Q: What is the target, and where does the binder sit?

A: It is a DUF3168 domain-containing protein from Actinomycetes, possibly just one domain of it. The binder, a nanobody, is modelled against a patch of helices and neighbouring loops. All structures and outcomes here are computed predictions, judged at the interface rather than measured.

Q: The target sequence is: MRPPDIKQQLLAHLADILAVPAYSTRPDGPDAPVRFVRVTATGGDGRHSRVAYTVQLTIDSYAESTGRAARLAMDVDEAMHALPATPLPVTTPVTGTAPAESPDPDTTQARYTATYQLPTIIQ

The starting nanobody is: QVQLQESGGGLVQAGGSLRLSCKASGIDVSDYYMTWYRQAPGKERELVALITTSGRTYTVDSVKGRFTISRDNVQNTVYLEMNNLKPEDTAVYYCNALDAYTNEQYWGQGTQVTVSS

A model of the two together, with the target as the first chain:
Amino acid sequence: MRPPDIKQQLLAHLADILAVPAYSTRPDGPDAPVRFVRVTATGGDGRHSRVAYTVQLTIDSYAESTGRAARLAMDVDEAMHALPATPLPVTTPVTGTAPAESPDPDTTQARYTATYQLPTIIQ
Amino acid sequence: QVQLQESGGGLVQAGGSLRLSCKASGIDVSDYYMTWYRQAPGKERELVALITTSGRTYTVDSVKGRFTISRDNVQNTVYLEMNNLKPEDTAVYYCNALDAYTNEQYWGQGTQVTVSS
């Protein structure tokens, strides 16, 4: 018995439903896309019952401009709050921060960031 | 008062096609995640397909390529086009409207789909 790999399942889910690439690590190099999302595990309260977890994830939404990044971030926000209606092992309530403008500190790429708490079910 | 009314189910031979409809009143379908679920006898209800408020669609792997969800905002109706039907698709199909932020849900009464071999 082990916790589900919610980050990997979420990467696949977001890429499919939003039609953008989704990554664990920001892509670099000349062929890197401008428009994408990044999912980072940033904590959570861990296991709080025999079958339940809360996982904290930060979602970065990158795009060609801050306006486009904001729109992508709002699509991400809606998708994150809708997760309990999907086959992913996420239950209600999903909570999170409002998406906020946060240019990439290293590259200055246009980016919006939000953090979500996902109640999950072990297996 | 919110109502979701499914129609279009029935008996069909394997390999055949059906189109299910979900007509809504009391809400605008464009404001909700609209989802088709199904439940076969003795099994848990499972998600089949959804369409987001912005119109993006998701379909589970078992029906990908065979089923298509769509939405008509003028008719306030959501559809499930089902092609190349298999006996394993036999189930009651339910329409669901989800407010993504409150997680409040509305359910239709279901429509039976029976696929004979």
């Amino acid at each position: 018995m082990r916790p589900p790999d919610i980050k990997q399942q979420l990467l696949a889910h977001l890429a499919d439903i939003l039609a953008v690439p989704a990554y664990s690590t920001r892509p670099d190099g000349p062929d890197a896309p401008v428009r994408f999302v990044r999912v980072t595990a940033t904590g959570g309260d861990g296991r709080h019952s025999r079958v339940a977890y809360t996982v904290q994830l930060t979602i970065d939404s990158y795009a060609e401009s801050t306006g486009r990044a904001a729109r992508l971030a709002m699509d991400v926000d809606e998708a994150m709050h809708a997760l309990p209606a999907t086959p992913l092992p996420v239950t209600t309530p999903v909570t999170g921060t409002a998406p906020a403008e946060s240019p990439d500190p290293d590259t200055t790429q246009a980016r919006y960031t939000a953090t979500y708490q996902l109640p999950t079910i072990i297996q | 008062q919110v109502q979701l009314q499914e129609s279009g189910g029935g008996l069909v031979q394997a390999g055949g096609s059906l189109r299910l409809s979900c007509k809504a009143s009391g809400i605008d379908v464009s404001d909700y995640y609209m989802t088709w679920y199904r439940q076969a006898p003795g099994k848990e209800r499972e998600l089949v397909a959804l369409i987001t408020t912005s119109g993006r669609t998701y379909t589970v792997d078992s029906v990908k390529g065979r089923f298509t969800i769509s939405r008509d905002n003028v008719q306030n109706t959501v559809y499930l086009e089902m092609n190349n039907l298999k006996p394993e698709d036999t189930a009651v199909y339910y329409c669901n409207a989800l407010d993504a932020y409150t997680n409040e849900q509305y359910w239709g009464q279901g429509t039976q789909v029976t696929v004979s071999s």

How are residues numbered?

A: Sequentially along each chain, not by an antibody scheme. Replacements are always in the binder, and each candidate is built on and compared with the running best, initially the starting nanobody.

Q: The first candidate has p.Tyr33His, p.Tyr58Phe and p.Asn103Tyr. Tyr33 in CDR1 rests on the target's Glu78 and Ala82, and Tyr58 in CDR2 on Asp16 and Ile17. Asn103 in CDR3 touches Thr92 and hydrogen-bonds to His81's backbone. Would these changes mature affinity?

A: No, they erode predicted affinity. No reliable pose emerges, so the cause is unclear.

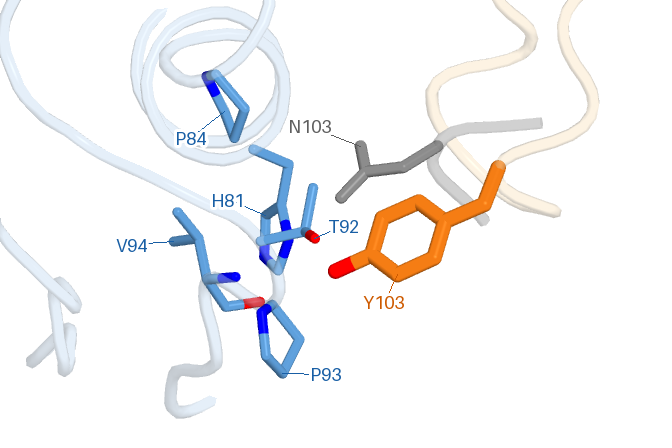
p.Asn103Tyr is overlaid on the earlier pose near target His81 and Thr92, with the old side chain gray, the new orange and target residues blue. The close-ups each come from a single predicted structure, whose polar contacts are dashed; the text follows the consensus of the predictions, so the two can differ.

Q: Take p.Ser54Thr, p.Leu98Ser and p.Tyr101Met. Ser54 in CDR2 grazes the target's Asp75 and Glu78. In CDR3, Leu98 contacts Ala82, while Tyr101 lies against Asp77 and His81, hydrogen-bonding to Asp77 and Glu78's backbone. Is binding worse or better?

A: Worse, as predicted, with placement uncertain. Methionine cannot reproduce tyrosine's hydroxyl bonding, which may contribute.

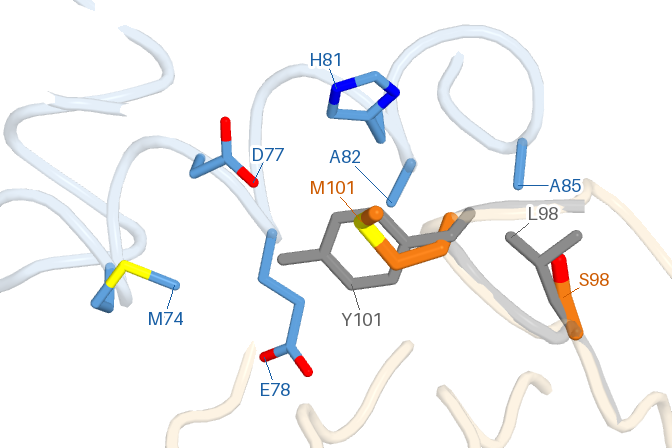
p.Tyr101Met and p.Leu98Ser are overlaid on the earlier pose near target Asp77, His81 and Ala82.

Q: Do p.Tyr33Lys, p.Ser54Arg and p.Tyr58Trp, at those positions facing the target's Glu78, Asp75 and Ile17, make a weaker binder?

A: Yes, a weaker one is predicted, and it finds no settled position. Adding positive charge near acidic residues apparently is not enough here.

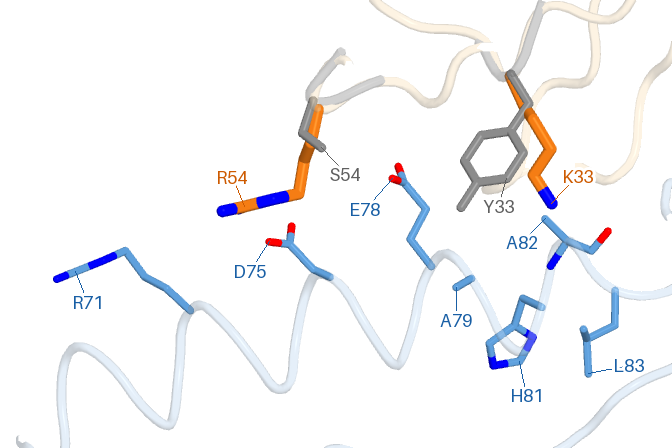
p.Tyr33Lys and p.Ser54Arg are overlaid on the earlier pose near target Asp75 and Glu78.

Q: Next come p.Tyr33Asn, p.Thr53His and p.Ala100Asn. Thr53 in CDR2 touches and hydrogen-bonds to the target's Glu78; Ala100 in CDR3, like Tyr33, meets Ala82. Is the binder stickier?

A: No, it is predicted to be less sticky, without a dependable pose. Polar amides may be poor partners for Ala82's methyl group.

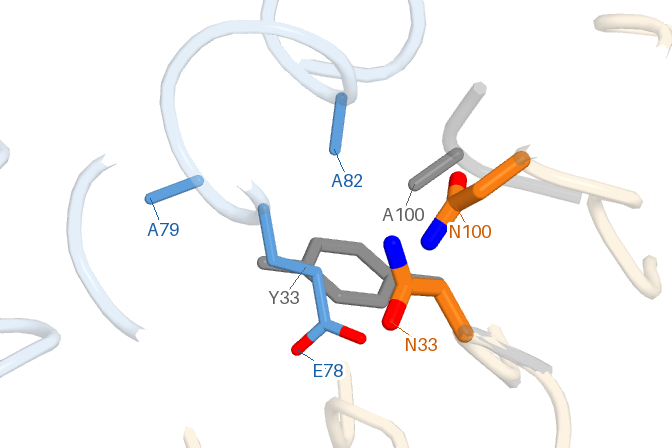
p.Tyr33Asn and p.Ala100Asn are overlaid on the earlier pose near target Glu78 and Ala82.

Q: Consider p.Thr53Ile and p.Leu98Phe, facing the target's Glu78 and Ala82, with p.Arg56Gly. Arg56 in CDR2 leans on Leu18 and hydrogen-bonds to its backbone, but sits near the target's like-charged Arg35. Does affinity mature?

A: No, modelled affinity erodes and the placement is unresolved. Glycine removes the charge but leaves no side chain for packing, a possible cost.

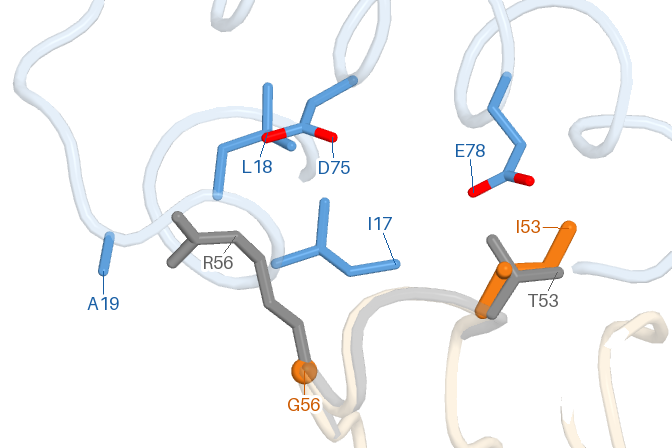
p.Arg56Gly and p.Thr53Ile are overlaid on the earlier pose near target Leu18 and Glu78.

Q: Is binding worse or better with p.Tyr33His and p.Leu98Met, both facing the target's Ala82, plus p.Arg56Leu beside Leu18?

A: Worse, by prediction. With no trustworthy pose, no single replacement can be blamed.

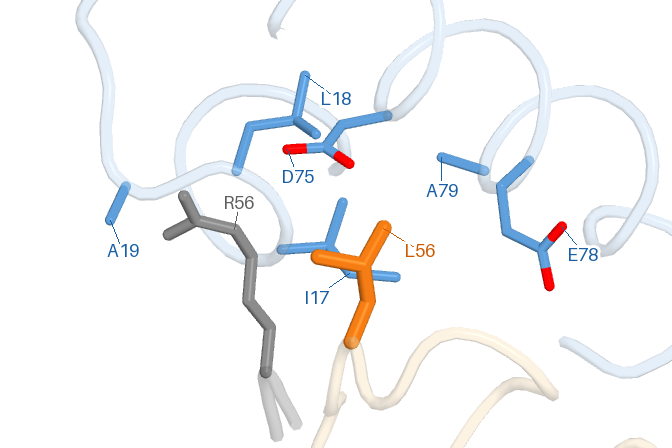
p.Arg56Leu is shown with target Ile17, Leu18 and Asp75.

Q: Another candidate has p.Tyr33Pro, p.Leu50Phe and p.Tyr101Ser. Leu50 in CDR2 brushes the target's Ile17 and Thr86, and both tyrosines contact the helix carrying Glu78. Is this a weaker binder?

A: Yes, it is expected to be weaker, and its docking is uncertain. Losing both rings plausibly strips away packing surface.

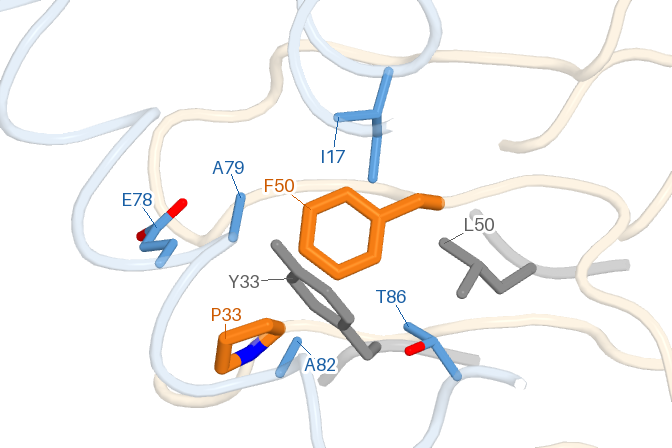
p.Tyr33Pro and p.Leu50Phe are shown with target Ile17, Glu78, Ala82 and Thr86.

Q: Do p.Tyr33Phe, p.Arg56Leu and p.Asn103His, at the positions touching the target's Ala82, Leu18 and His81 respectively, make it stickier?

A: Yes, far stickier in the prediction, and this becomes the running best. Phe33 rests on Ala82, Leu56 lies against Ile17 and Asp75, and His103 has no stable contact. The binder's Thr52 and Ser54 gain hydrogen bonds to Glu78. Meanwhile, framework Tyr37 loses its bond to Ala85's backbone, and Thr53 and Leu98 lose packing.

Leucine may help by swapping repulsion from Arg35 for nonpolar contact. Yet it also appeared in a losing candidate, so the credit belongs to the combination.

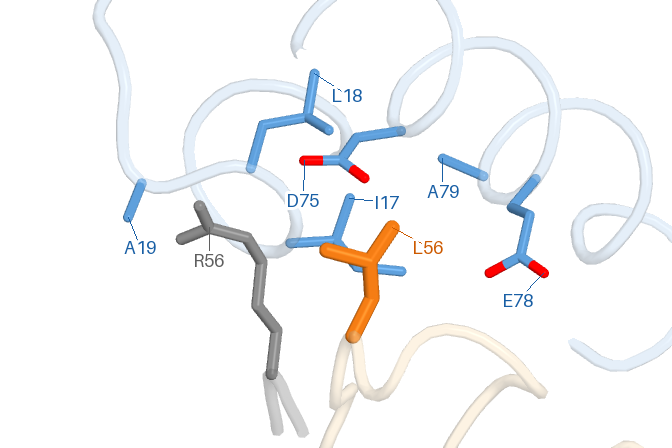
p.Arg56Leu is shown with target Ile17, Asp75 and Glu78.

Q: Would p.Thr53Leu alone, replacing a threonine hydrogen-bonded to the target's Glu78, be affinity-maturing?

A: Yes, it matures predicted affinity and is carried forward. Leu53 only skims Glu78, but neighbouring Ser54 gains a hydrogen bond to Asp75. The benefit may come from CDR2 settling differently.

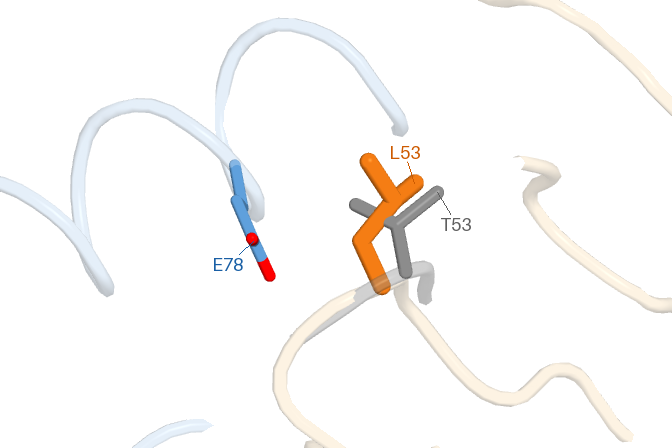
p.Thr53Leu is shown with target Glu78.

Q: Now take p.Phe33Arg, p.Leu50Asn and p.Leu56Thr. In the running best, Phe33 covers the target's Glu78, His81 and Ala82, Leu50 meets Ala82, and Leu56 contacts Ile17 and Asp75. Worse or better?

A: Far worse, as computed, with no credible pose. Making all these nonpolar side chains polar or charged probably undermines the packing.

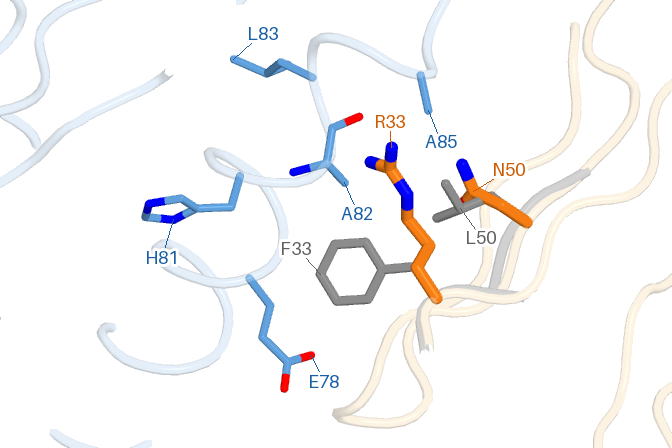
p.Phe33Arg and p.Leu50Asn are overlaid on the earlier pose near target Glu78, His81 and Ala82.

Q: Asp31 in CDR1 has no lasting contact with the target. Does p.Asp31Asn weaken the binder?

A: Yes, predicted binding is much weaker, and the pose becomes unreliable. Contacts do not explain this; the aspartate might support the loop's shape.

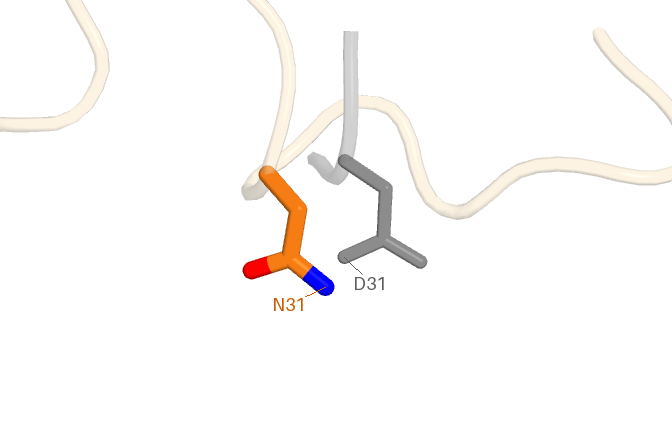
p.Asp31Asn is shown, with no target residue close enough to draw.

Q: What about p.Phe33Val, p.Thr52Asp and p.Tyr58Trp? Phe33 and CDR2's Thr52 both touch the target's Glu78, Thr52 also hydrogen-bonding to it, and Tyr58 now contacts His13, Ile17 and Pro87. Stickier?

A: No, far less sticky in the model, with no convincing placement. Aspartate would put negative charge beside Glu78, though the other replacements may also hurt.

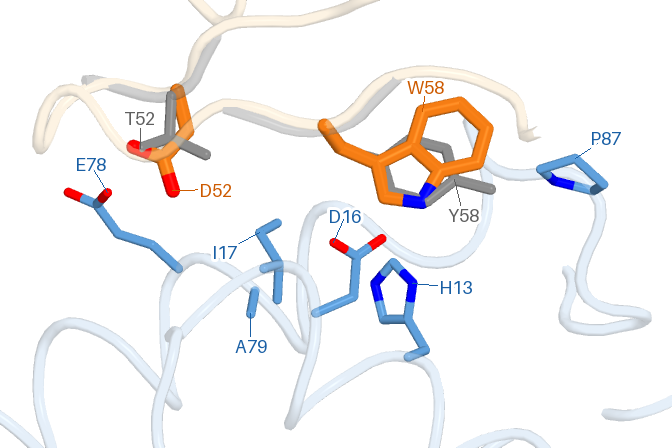
p.Tyr58Trp and p.Thr52Asp are overlaid on the earlier pose near target His13, Ile17 and Glu78.

Q: Would p.Phe33Tyr and p.Thr52Arg, both at the target's Glu78, mature affinity together with p.His103Tyr, where histidine now touches Thr92?

A: No, predicted affinity erodes sharply and no pose holds. Candidates with either charge at position 52 lose, hinting that a small hydroxyl side chain fits best, although neither isolates it.

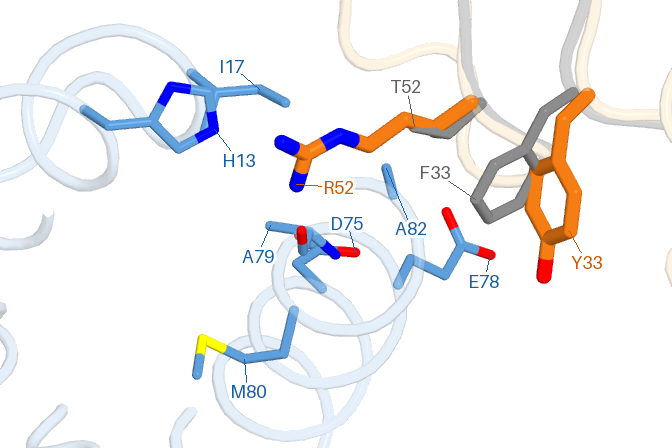
p.Phe33Tyr and p.Thr52Arg are overlaid on the earlier pose near target Asp75, Glu78 and Ala82.

Q: Consider p.Asp28Ile, p.Leu98Met and p.Ala100Ser. Asp28 in CDR1 and Leu98 make no persistent target contact, and Ala100 grazes His81. Is binding worse or better?

A: Neither; predicted binding is about unchanged, so the running best stays. Met98 reaches the target's Ala85, while Ile28 and Ser100 hold no contact. The binder's Tyr37 regains its Ala85 bond and Tyr58 touches Asp16, but Ser54 loses its Asp75 bond. Gains and losses may cancel.

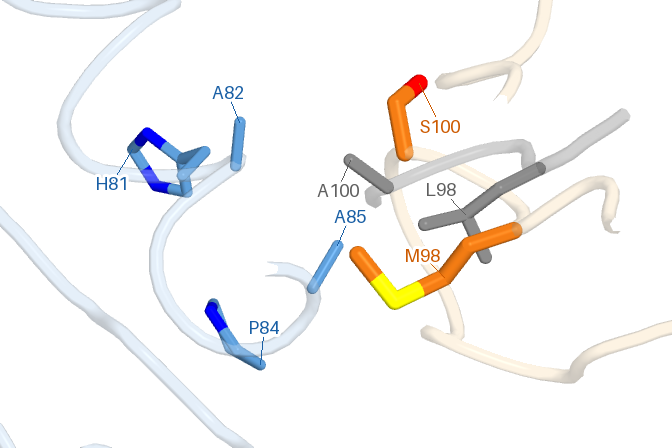
p.Leu98Met and p.Ala100Ser are shown with target His81, Ala82 and Ala85.

Q: Next are p.Ser54Thr, p.Tyr58Arg and p.Tyr101His. Ser54 hydrogen-bonds to the target's Asp75 and Glu78, Tyr58 lies on His13, Ile17 and Pro87, and Tyr101 now only brushes Asp77 and His81. Is the binder weaker?

A: Yes, much weaker by prediction, with its position undetermined. Threonine's extra methyl could disturb the hydrogen bonds, or arginine could suit Ile17 poorly.

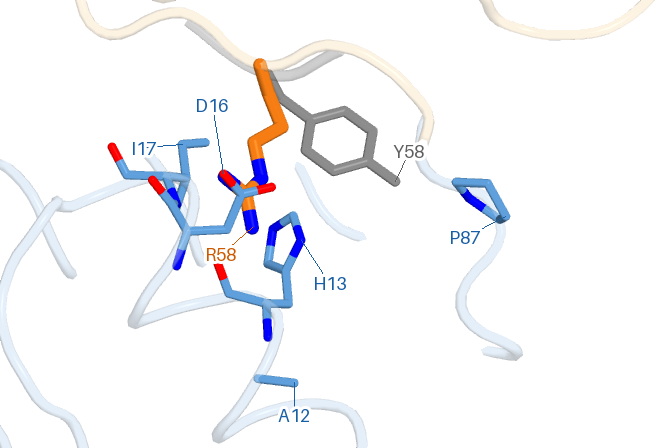
p.Tyr58Arg is overlaid on the earlier pose near target His13, Ile17 and Pro87.

Q: Val29 in CDR1, like Leu98, has no steady hold on the target, and Ala100 skims His81. Do p.Val29Phe, p.Leu98Met and p.Ala100Ser make the binder stickier?

A: Yes, stickier as modelled, and this becomes the running best. Met98 nestles against the target's Ala82 and Pro84, and Ser100 grazes His81. The binder's Tyr37 bonds to Ala85's backbone, framework Leu47 meets Pro87 and Leu53 rests on Glu78, while Ser54's Asp75 bond goes.

The same CDR3 pair brought no gain alongside p.Asp28Ile, so the CDR1 replacement seems to matter. Phe29 makes no stable target contact, so any help is presumably indirect.

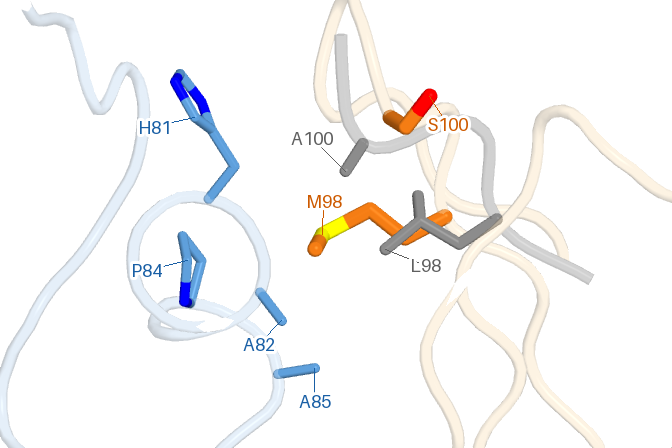
p.Leu98Met and p.Ala100Ser are shown with target His81, Ala82 and Pro84.

Q: Leu50 sits against the target's Ala82. Would p.Leu50Phe alone mature affinity?

A: No, it erodes predicted affinity. Yet Phe50 touches His13, Ile17 and Thr86 as well as Ala82, and the binder's His103 gains packing on His81. The contacts do not explain the loss; perhaps the ring crowds the space between the helices.

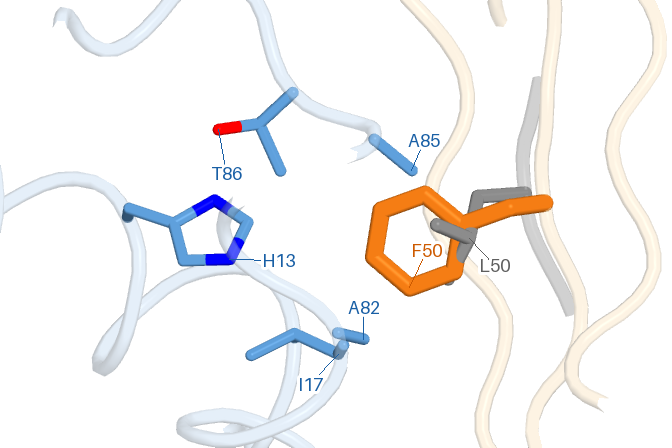
p.Leu50Phe is shown with target His13, Ile17, Ala82 and Thr86.

Q: Take p.Phe33Asn, p.Leu53Ser and p.His103Lys. Phe33 covers the target's Glu78, His81 and Ala82. Leu53 touches Glu78 and bonds to it through its own backbone. His103 hydrogen-bonds to His81 and lies along Thr92, Pro93 and Val94. Worse or better?

A: Far worse, as predicted, without a secure pose. Losing both rings and the leucine probably removes too much packing.

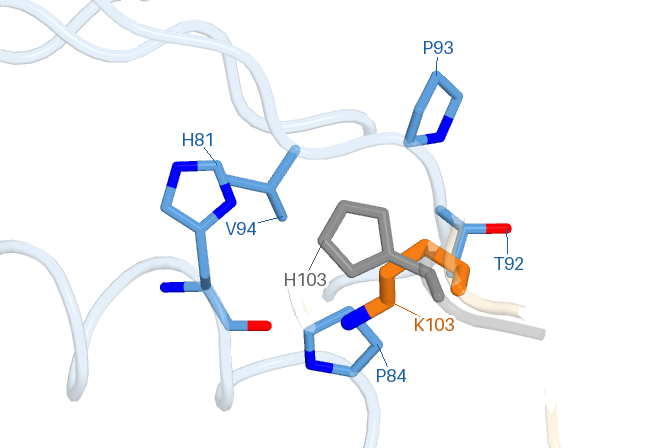
p.His103Lys is overlaid on the earlier pose near target His81, Thr92, Pro93 and Val94.

Q: Which design is best overall?

A: The one carrying p.Val29Phe, p.Tyr33Phe, p.Thr53Leu, p.Arg56Leu, p.Leu98Met, p.Ala100Ser and p.Asn103His. It is predicted to bind far better than the start, with a confidently modelled interface.

Its sequence is: QVQLQESGGGLVQAGGSLRLSCKASGIDFSDYFMTWYRQAPGKERELVALITLSGLTYTVDSVKGRFTISRDNVQNTVYLEMNNLKPEDTAVYYCNAMDSYTHEQYWGQGTQVTVSS

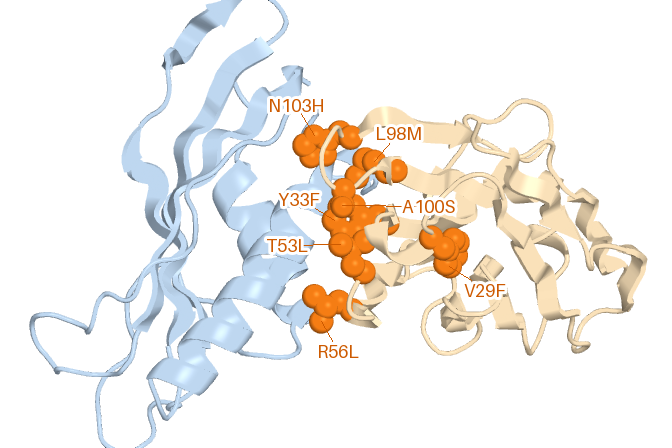
The final complex shows the target in pale blue and the binder in pale orange, with side chains that differ from the start as orange spheres.

Q: What does this target want from a binder?

A: The predictions favor nonpolar cover around the target's Ala82, supplied by Phe33, Leu50 and Met98, and hydrogen bonds to its Glu78, from small, neutral Thr52 and Ser54 and the backbone of Leu53. Around the target's Ile17 they favor Leu56 and the ring of Tyr58.

At the edges, the binder's His103 bonds to His81 and covers the loop from Thr92 to Val94. From the framework, Tyr37 bonds to Ala85's backbone, Leu47 meets Pro87, and Lys64 forms a salt bridge with Asp16.

The predictions disfavor phenylalanine at binder position 50, despite its added contacts, and asparagine in place of Asp31, despite that residue's lack of steady contact. More tentatively, since these replacements come only in combinations, they favor avoiding charge at 52 and small or polar side chains at 33.